Biochemist: The target is a polyketide cyclase/dehydrase from Nitratireductor.

Target sequence: MMSVAPAVADEAPPVDPGRDAVHQRHVRNGSVDPSAPVQASGEITIAAPPAKVWSVLSDVRNWPSIRSDIGDVAGDPEASPDAVFTWSTSGVRLTSKFGVVEPGRKLTWTTSLPGLVMAHEYRFEPDGAGGTRILCRESLWAPTVAPQIDDDELRSRIRSWLEGIKALAERS

Starting minibinder: DDDDDDDSSSSRVRRFLRKILNSLIRAYFKLAQIIQELAEDEDSGFSEEEIREMRAGLDKLFDNLFRKVRRAMRRA

Backbone model:
């Protein structure tokens, strides 16, 4: 039986530990960082049951099918509290950690790399017609890069991501 | 093509500058990642202070580059 006390070898130390700690606290509380300089939200309605929509997002191995520039998924890619996974987009490697995991209802996680920390909050609600409404919020802390990615750009990226989730979840 | 404002010379310059900006953003993160890998490799021979100085230098360089591109975008 493994001890729960020692650091696990697959959990790398945070790159920006103070910023990581703040974002981790918020995602464990089911939210994003309201003090982050860049924030945006989005929503979409998907013609698929909440359990199916949940399964698309909560297993990171599906992410390359949502957005084709995503790859190299490793670590613990199935959502569970505090699970850590790594992935890449456009040649940049990222580390993410799940916070709140409420199957079919809520999912939060952080994403980090040197110079960037994000928080992601996803809520899943029945739409009353057998489908699902996703409500998404994101916060972004990246002091050198954030002036180049304003709230409108982040909102556009959220919309594109949500459309990818919709497309995958609605496949038969 | 006088019906499409997106084909103006100002719009083309701004789109070009945005492509440069996106390339610079990717370069920034790749370099920041390399510096972090050096920090995690104790055999690299870099002290914590040297790593901190490299990170600060990277941030300063790219902050200046980003400001210049943004200024050019506003003038376009």
């Amino acid at each position: 039986m493994m001890s729960v006390a020692p650091a696990v070898a697959d959990e790398a130390p945070p790159v920006d530990p103070g910023r990581d700690a703040v974002h981790q606290r918020h995602v464990r509380n089911g939210s994003v960082d309201p003090s982050a300089p860049v924030q945006a939200s989005g929503e979409i309605t998907i013609a698929a049951p909440p359990a199916k929509v949940w399964s698309v997002l909560s297993d990171v191995r599906n992410w390359p099918s949502i957005r084709s520039d995503i790859g190299d998924v490793a670590g613990d890619p199935e959502a569970s509290p505090d699970a850590v996974f790594t992935w890449s987009t456009s040649g940049v490697r990222l580390t993410s950690k799940f916070g709140v995991v409420e199957p079919g209802r809520k999912l939060t996680w952080t994403t980090s790399l040197p110079g960037l920390v994000m928080a992601h909050e996803y809520r899943f609600e029945p739409d009353g017609a057998g489908g699902t409404r996703i409500l998404c919020r994101e916060s972004l802390w990246a002091p050198t890069v954030a002036p180049q990615i304003d709230d409108d750009e982040l909102r556009s990226r959220i919309r594109s991501w949500l459309e990818g989730i919709k497309a995958l979840a609605e496949r038969s | 093509d006088d019906d499409d404002d997106d084909d103006s010379s100002s719009s083309r310059v701004r789109r070009f500058l945005r492509k440069i900006l996106n390339s610079l953003i990717r370069a920034y993160f790749k370099l920041a990642q390399i510096i972090q890998e050096l920090a995690e490799d104790e055999d690299s021979g870099f002290s914590e202070e040297e790593i901190r100085e490299m990170r600060a230098g990277l941030d300063k360089l790219f902050d200046n580059l980003f400001r210049k591109v943004r200024r050019a975008m506003r003038r376009a």

All structures and binding changes here come from computer prediction, not from laboratory measurement.

What does R26I do in the binder's first helix?

Structural biologist: It is expected to enhance affinity. Arginine only grazes the target's loop residue S90, whereas the compact, nonpolar isoleucine settles against it. Binder R70 also gains a hydrogen bond to target Q148. The swap is carried forward.

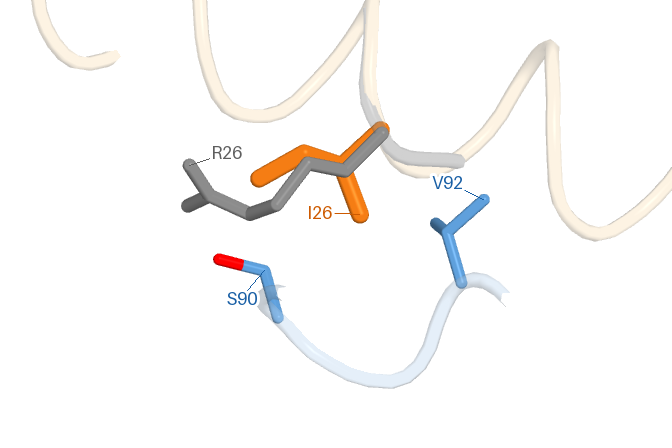
R26I beside target S90 and V92, with the old side chain gray, the new one orange and target residues blue. Dashes in these pictures mark polar contacts in a single prediction; some don't hold up in repeat predictions, and the text doesn't count them.

Biochemist: What about L21I+I25M+F29Y+Q36I, all in that helix?

Structural biologist: This mutant is expected to be a much weaker binder than the best design so far. All four positions still reach the target, so the contacts don't explain the drop. Tyrosine may bring an unwelcome hydroxyl among the target's nonpolar V92, L113, L116 and V145, but no swap is isolated.

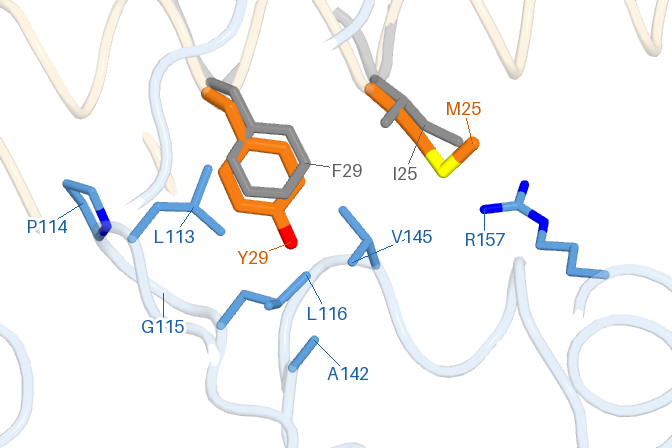
F29Y and I25M near target L113, P114, L116 and V145.

Biochemist: And I26M+A32D+Q33N+E53M?

Structural biologist: The predicted effect is strongly negative, with no reliable placement of the binder. Binder A32 rests against target P114, where a charged aspartate could be costly to bury, though the other swaps may contribute.

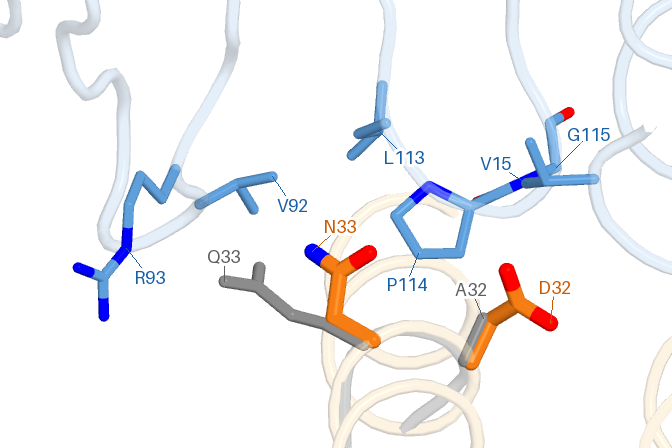
A32D and Q33N near target R93, L113 and P114.

Biochemist: How does N22R fare, in the first helix?

Structural biologist: It is predicted to be very damaging, leaving the binding mode uncertain. The original asparagine just brushes target R157, so a longer, positive side chain may crowd and repel that arginine.

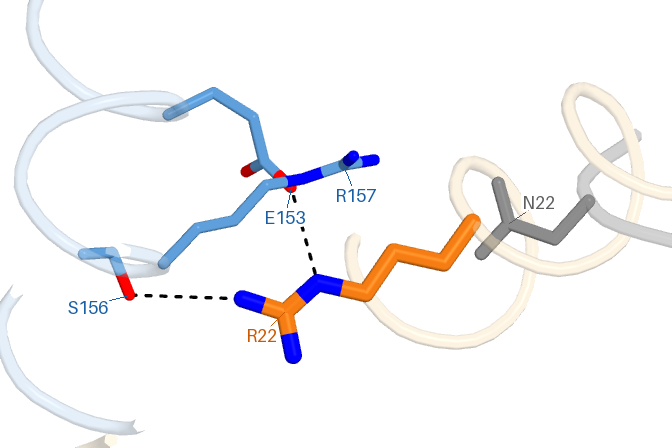
N22R near target E153, S156 and R157.

Biochemist: What happens with F29V+A32V+Q33V+E53A?

Structural biologist: That is expected to reduce affinity. The binder shifts: V29 loses phenylalanine's contacts with target L113 and L116, V32 moves from target P114 to V145, and V33 cannot make glutamine's hydrogen bond to the target's R93 backbone. New hydrogen bonds elsewhere apparently don't compensate.

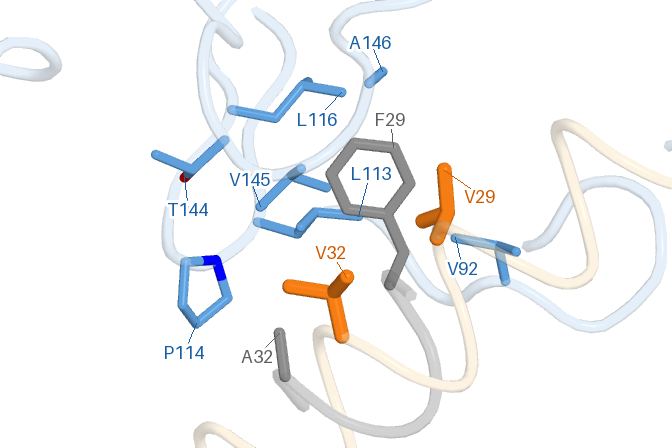
F29V and A32V near target V92, L113, P114 and V145.

Biochemist: How about I25V+Y28F+F29L+R70E?

Structural biologist: The mutant is expected to be a far weaker binder, and its position is unresolved. The first three swaps trim side chains that meet around target V145, while R70E, in the second helix, replaces the hydrogen-bond donor to target Q148 with an acid. Any of these could matter.

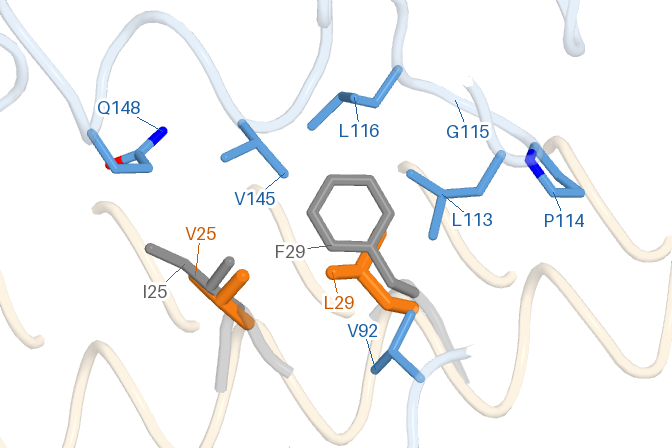
F29L and I25V near target V92, L113, V145 and Q148.

Biochemist: What does Q33N do alone?

Structural biologist: It is predicted to be advantageous. Asparagine keeps the hydrogen bond to the backbone of target R93, in a strand, and also lies against that residue. The shorter amide probably fits more snugly. It joins R26I in the best design so far, and is unlikely to explain, alone, the poor showing of the earlier mutant containing it.

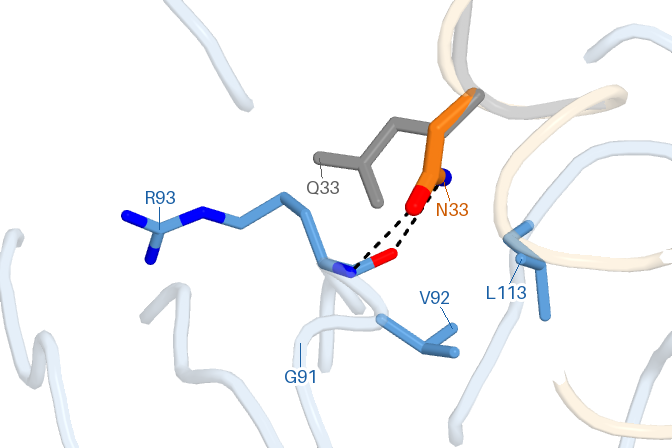
Q33N beside target G91, V92, R93 and L113.

Biochemist: And R18T+N33E+F62L+D63N?

Structural biologist: The predicted effect is sharply negative, and no dependable complex emerges. Binder R18, F62 and D63 have little or no contact with the target. That makes N33E a suspect, since glutamate is longer and lacks the amide's hydrogen-bond donor, but it isn't isolated.

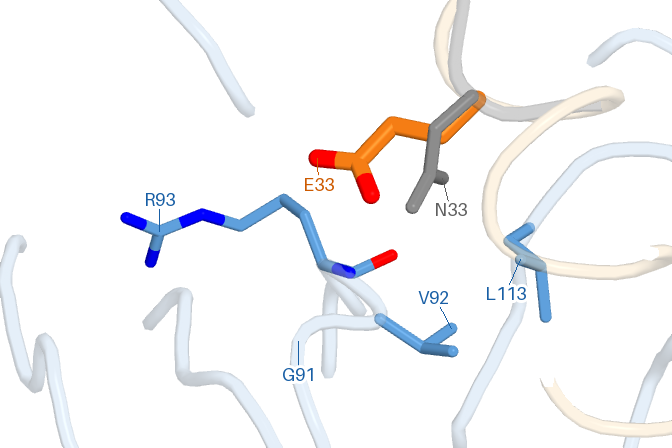
N33E near target V92, R93 and L113.

Biochemist: What about R70F, in the second helix?

Structural biologist: It is expected to reduce affinity greatly, and the binder cannot be placed with confidence. Arginine hydrogen-bonds to Q148 in a target helix, which phenylalanine cannot do. This site seems to favor a long hydrogen-bond donor.

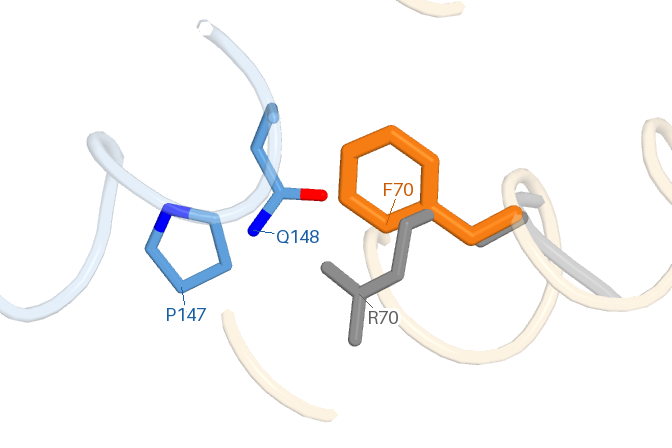
R70F beside target P147 and Q148.

Biochemist: How does A32V+E37D+D63R+A76V compare?

Structural biologist: It is expected to be a stronger binder. Alanine only skims target P114, while valine fills the space against P114 and L113. D37 forms a salt bridge with target R93 that E37 lacks in the design it is compared with. R63 remains marginal at target T144, and the terminal V76 makes no lasting contact.

Elsewhere, binder R55 gains a hydrogen bond to the target's P114 backbone and binder F66 reaches target V145, while binder D59 loses its hydrogen bond to target T144. All four swaps are carried forward, with none individually credited. A32V also appears in a mutant predicted to be weaker, so context may matter.

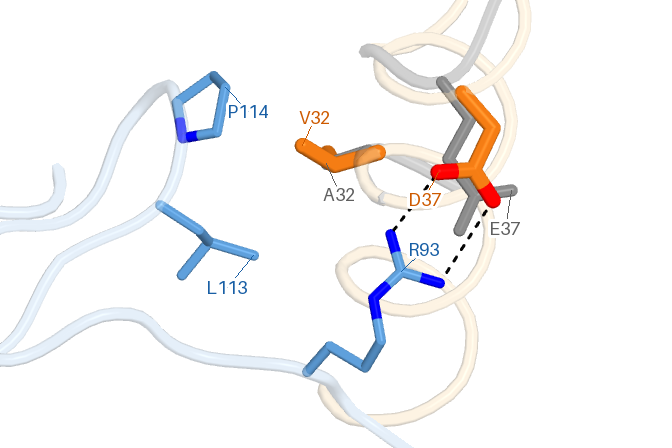
A32V and E37D beside target R93, L113 and P114.

Biochemist: What is the effect of N33F?

Structural biologist: It is predicted to be severely damaging, with no trustworthy bound arrangement. A bulky ring cannot replace asparagine's hydrogen bond to the target's R93 backbone, and may not fit there.

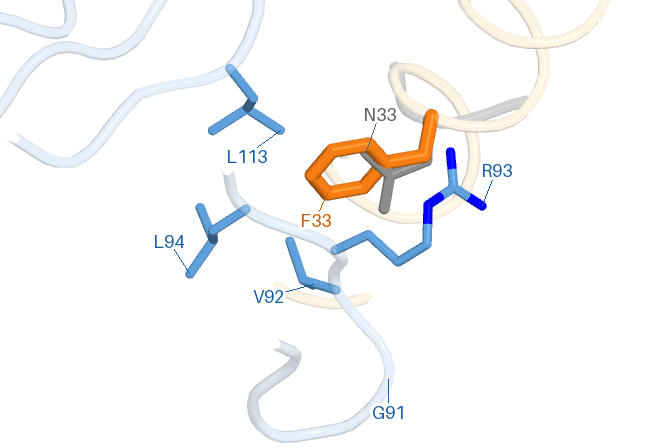
N33F near target V92, R93, L94 and L113.

Biochemist: And N64E, in the second helix?

Structural biologist: It is predicted to be tolerated, with essentially no change. Neither side chain engages the target, so the added charge probably faces solvent. The swap is not kept.

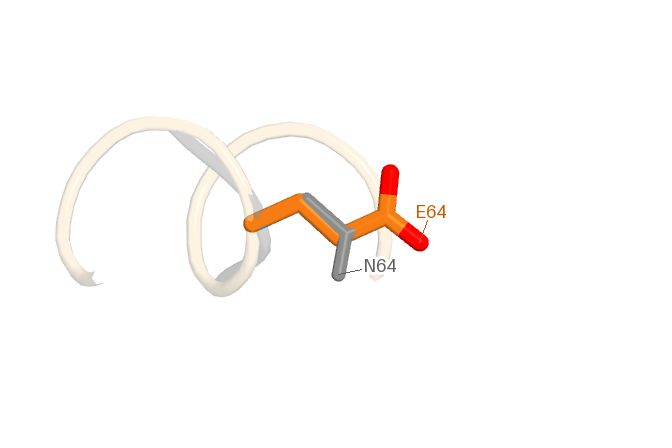
N64E, with no target residue close enough to be drawn.

Biochemist: What about R75A, near that helix's end?

Structural biologist: The predicted effect is neutral. Arginine and alanine both stay clear of the target, so there is no contact to lose. The best design so far retains R75.

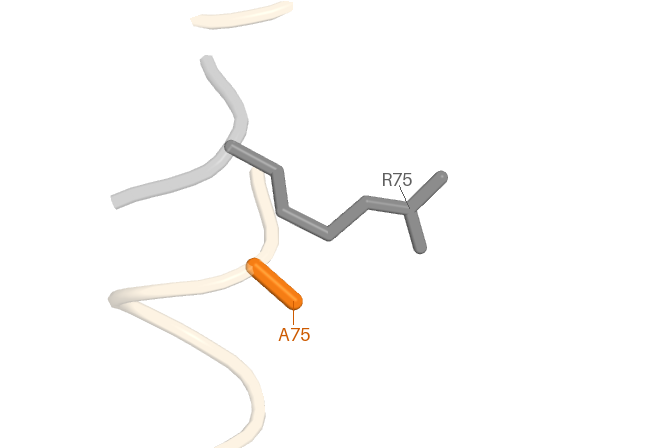
R75A, with no target residue near enough to show.

Biochemist: How does F29V+N33M+D37L+R55M do?

Structural biologist: It is expected to reduce affinity substantially. The binder sits differently, and V29 keeps only target V92 from phenylalanine's nonpolar patch. The other swaps remove the hydrogen bonds to the target's R93 and P114 backbones and the R93 salt bridge. Their shares of the loss can't be separated.

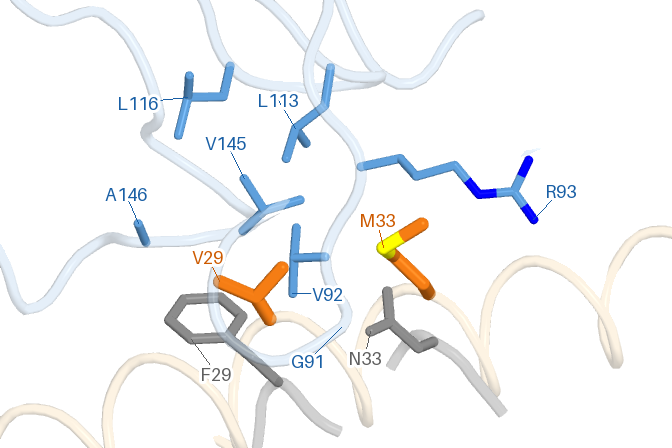
F29V and N33M near target V92, R93, L113 and V145.

Biochemist: And F29I+V32A+R63F+F66L?

Structural biologist: This mutant is expected to be a much weaker binder, and its placement is doubtful. Binder F29, V32 and F66 all shrink, plausibly leaving gaps over target L113, P114 and V145. R63F adds a ring at the interface's edge, with unknown effect.

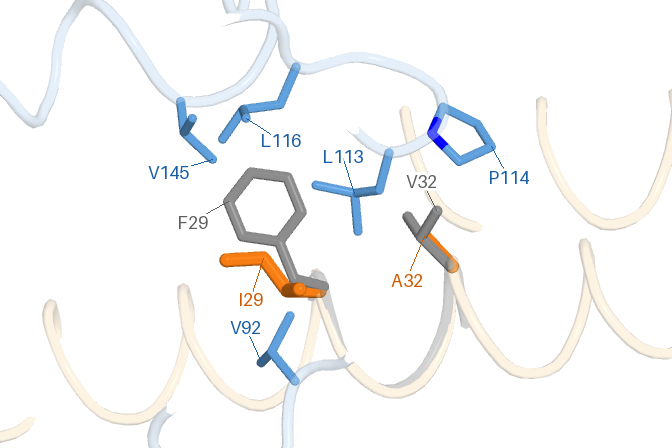
F29I and V32A near target V92, L113, P114, L116 and V145.

Biochemist: Which design is best overall?

Structural biologist: The one carrying R26I+A32V+Q33N+E37D+D63R+A76V. It is expected to be a far stronger binder than the start, and its interface is confidently predicted.

Final sequence: DDDDDDDSSSSRVRRFLRKILNSLIIAYFKLVNIIQDLAEDEDSGFSEEEIREMRAGLDKLFRNLFRKVRRAMRRV

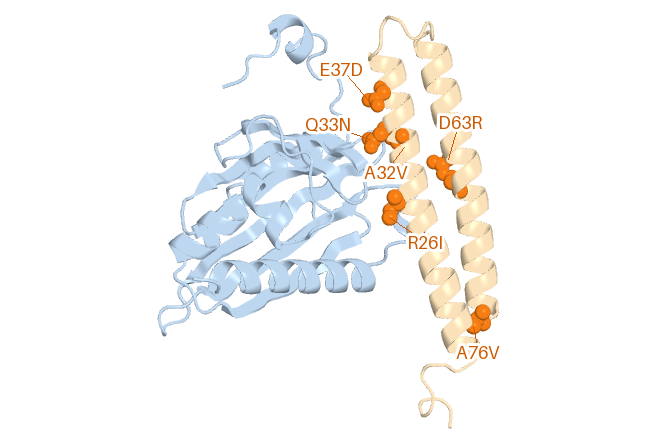
The final complex, with the target pale blue, the binder pale orange and side chains that differ from the start as orange spheres.

Biochemist: What does this target want from a binder?

Structural biologist: The predictions favor a nonpolar core centered on binder F29, against target V92, L113, L116 and V145. Every mutant replacing F29 is predicted to be weaker, though each has other swaps too. Around it, the binder's I26 meets target S90, V32 meets L113 and P114, I25 meets I149, L21 meets Q148, and the aromatic Y28 and F66 cover T144 and V145.

Polar groups border that core. The clearest predicted preferences are a short amide at binder position 33 for the target's R93 backbone, and arginine at 70 for target Q148. Binder D37 pairing with target R93, and binder R55 bonding to the target's P114 backbone, have support only from combined swaps.

The predictions argue against arginine at binder position 22, phenylalanine at 33 or 70 and, less directly, shrinking the core or putting charge into it. Binder positions 64 and 75, away from the target, appear to tolerate change.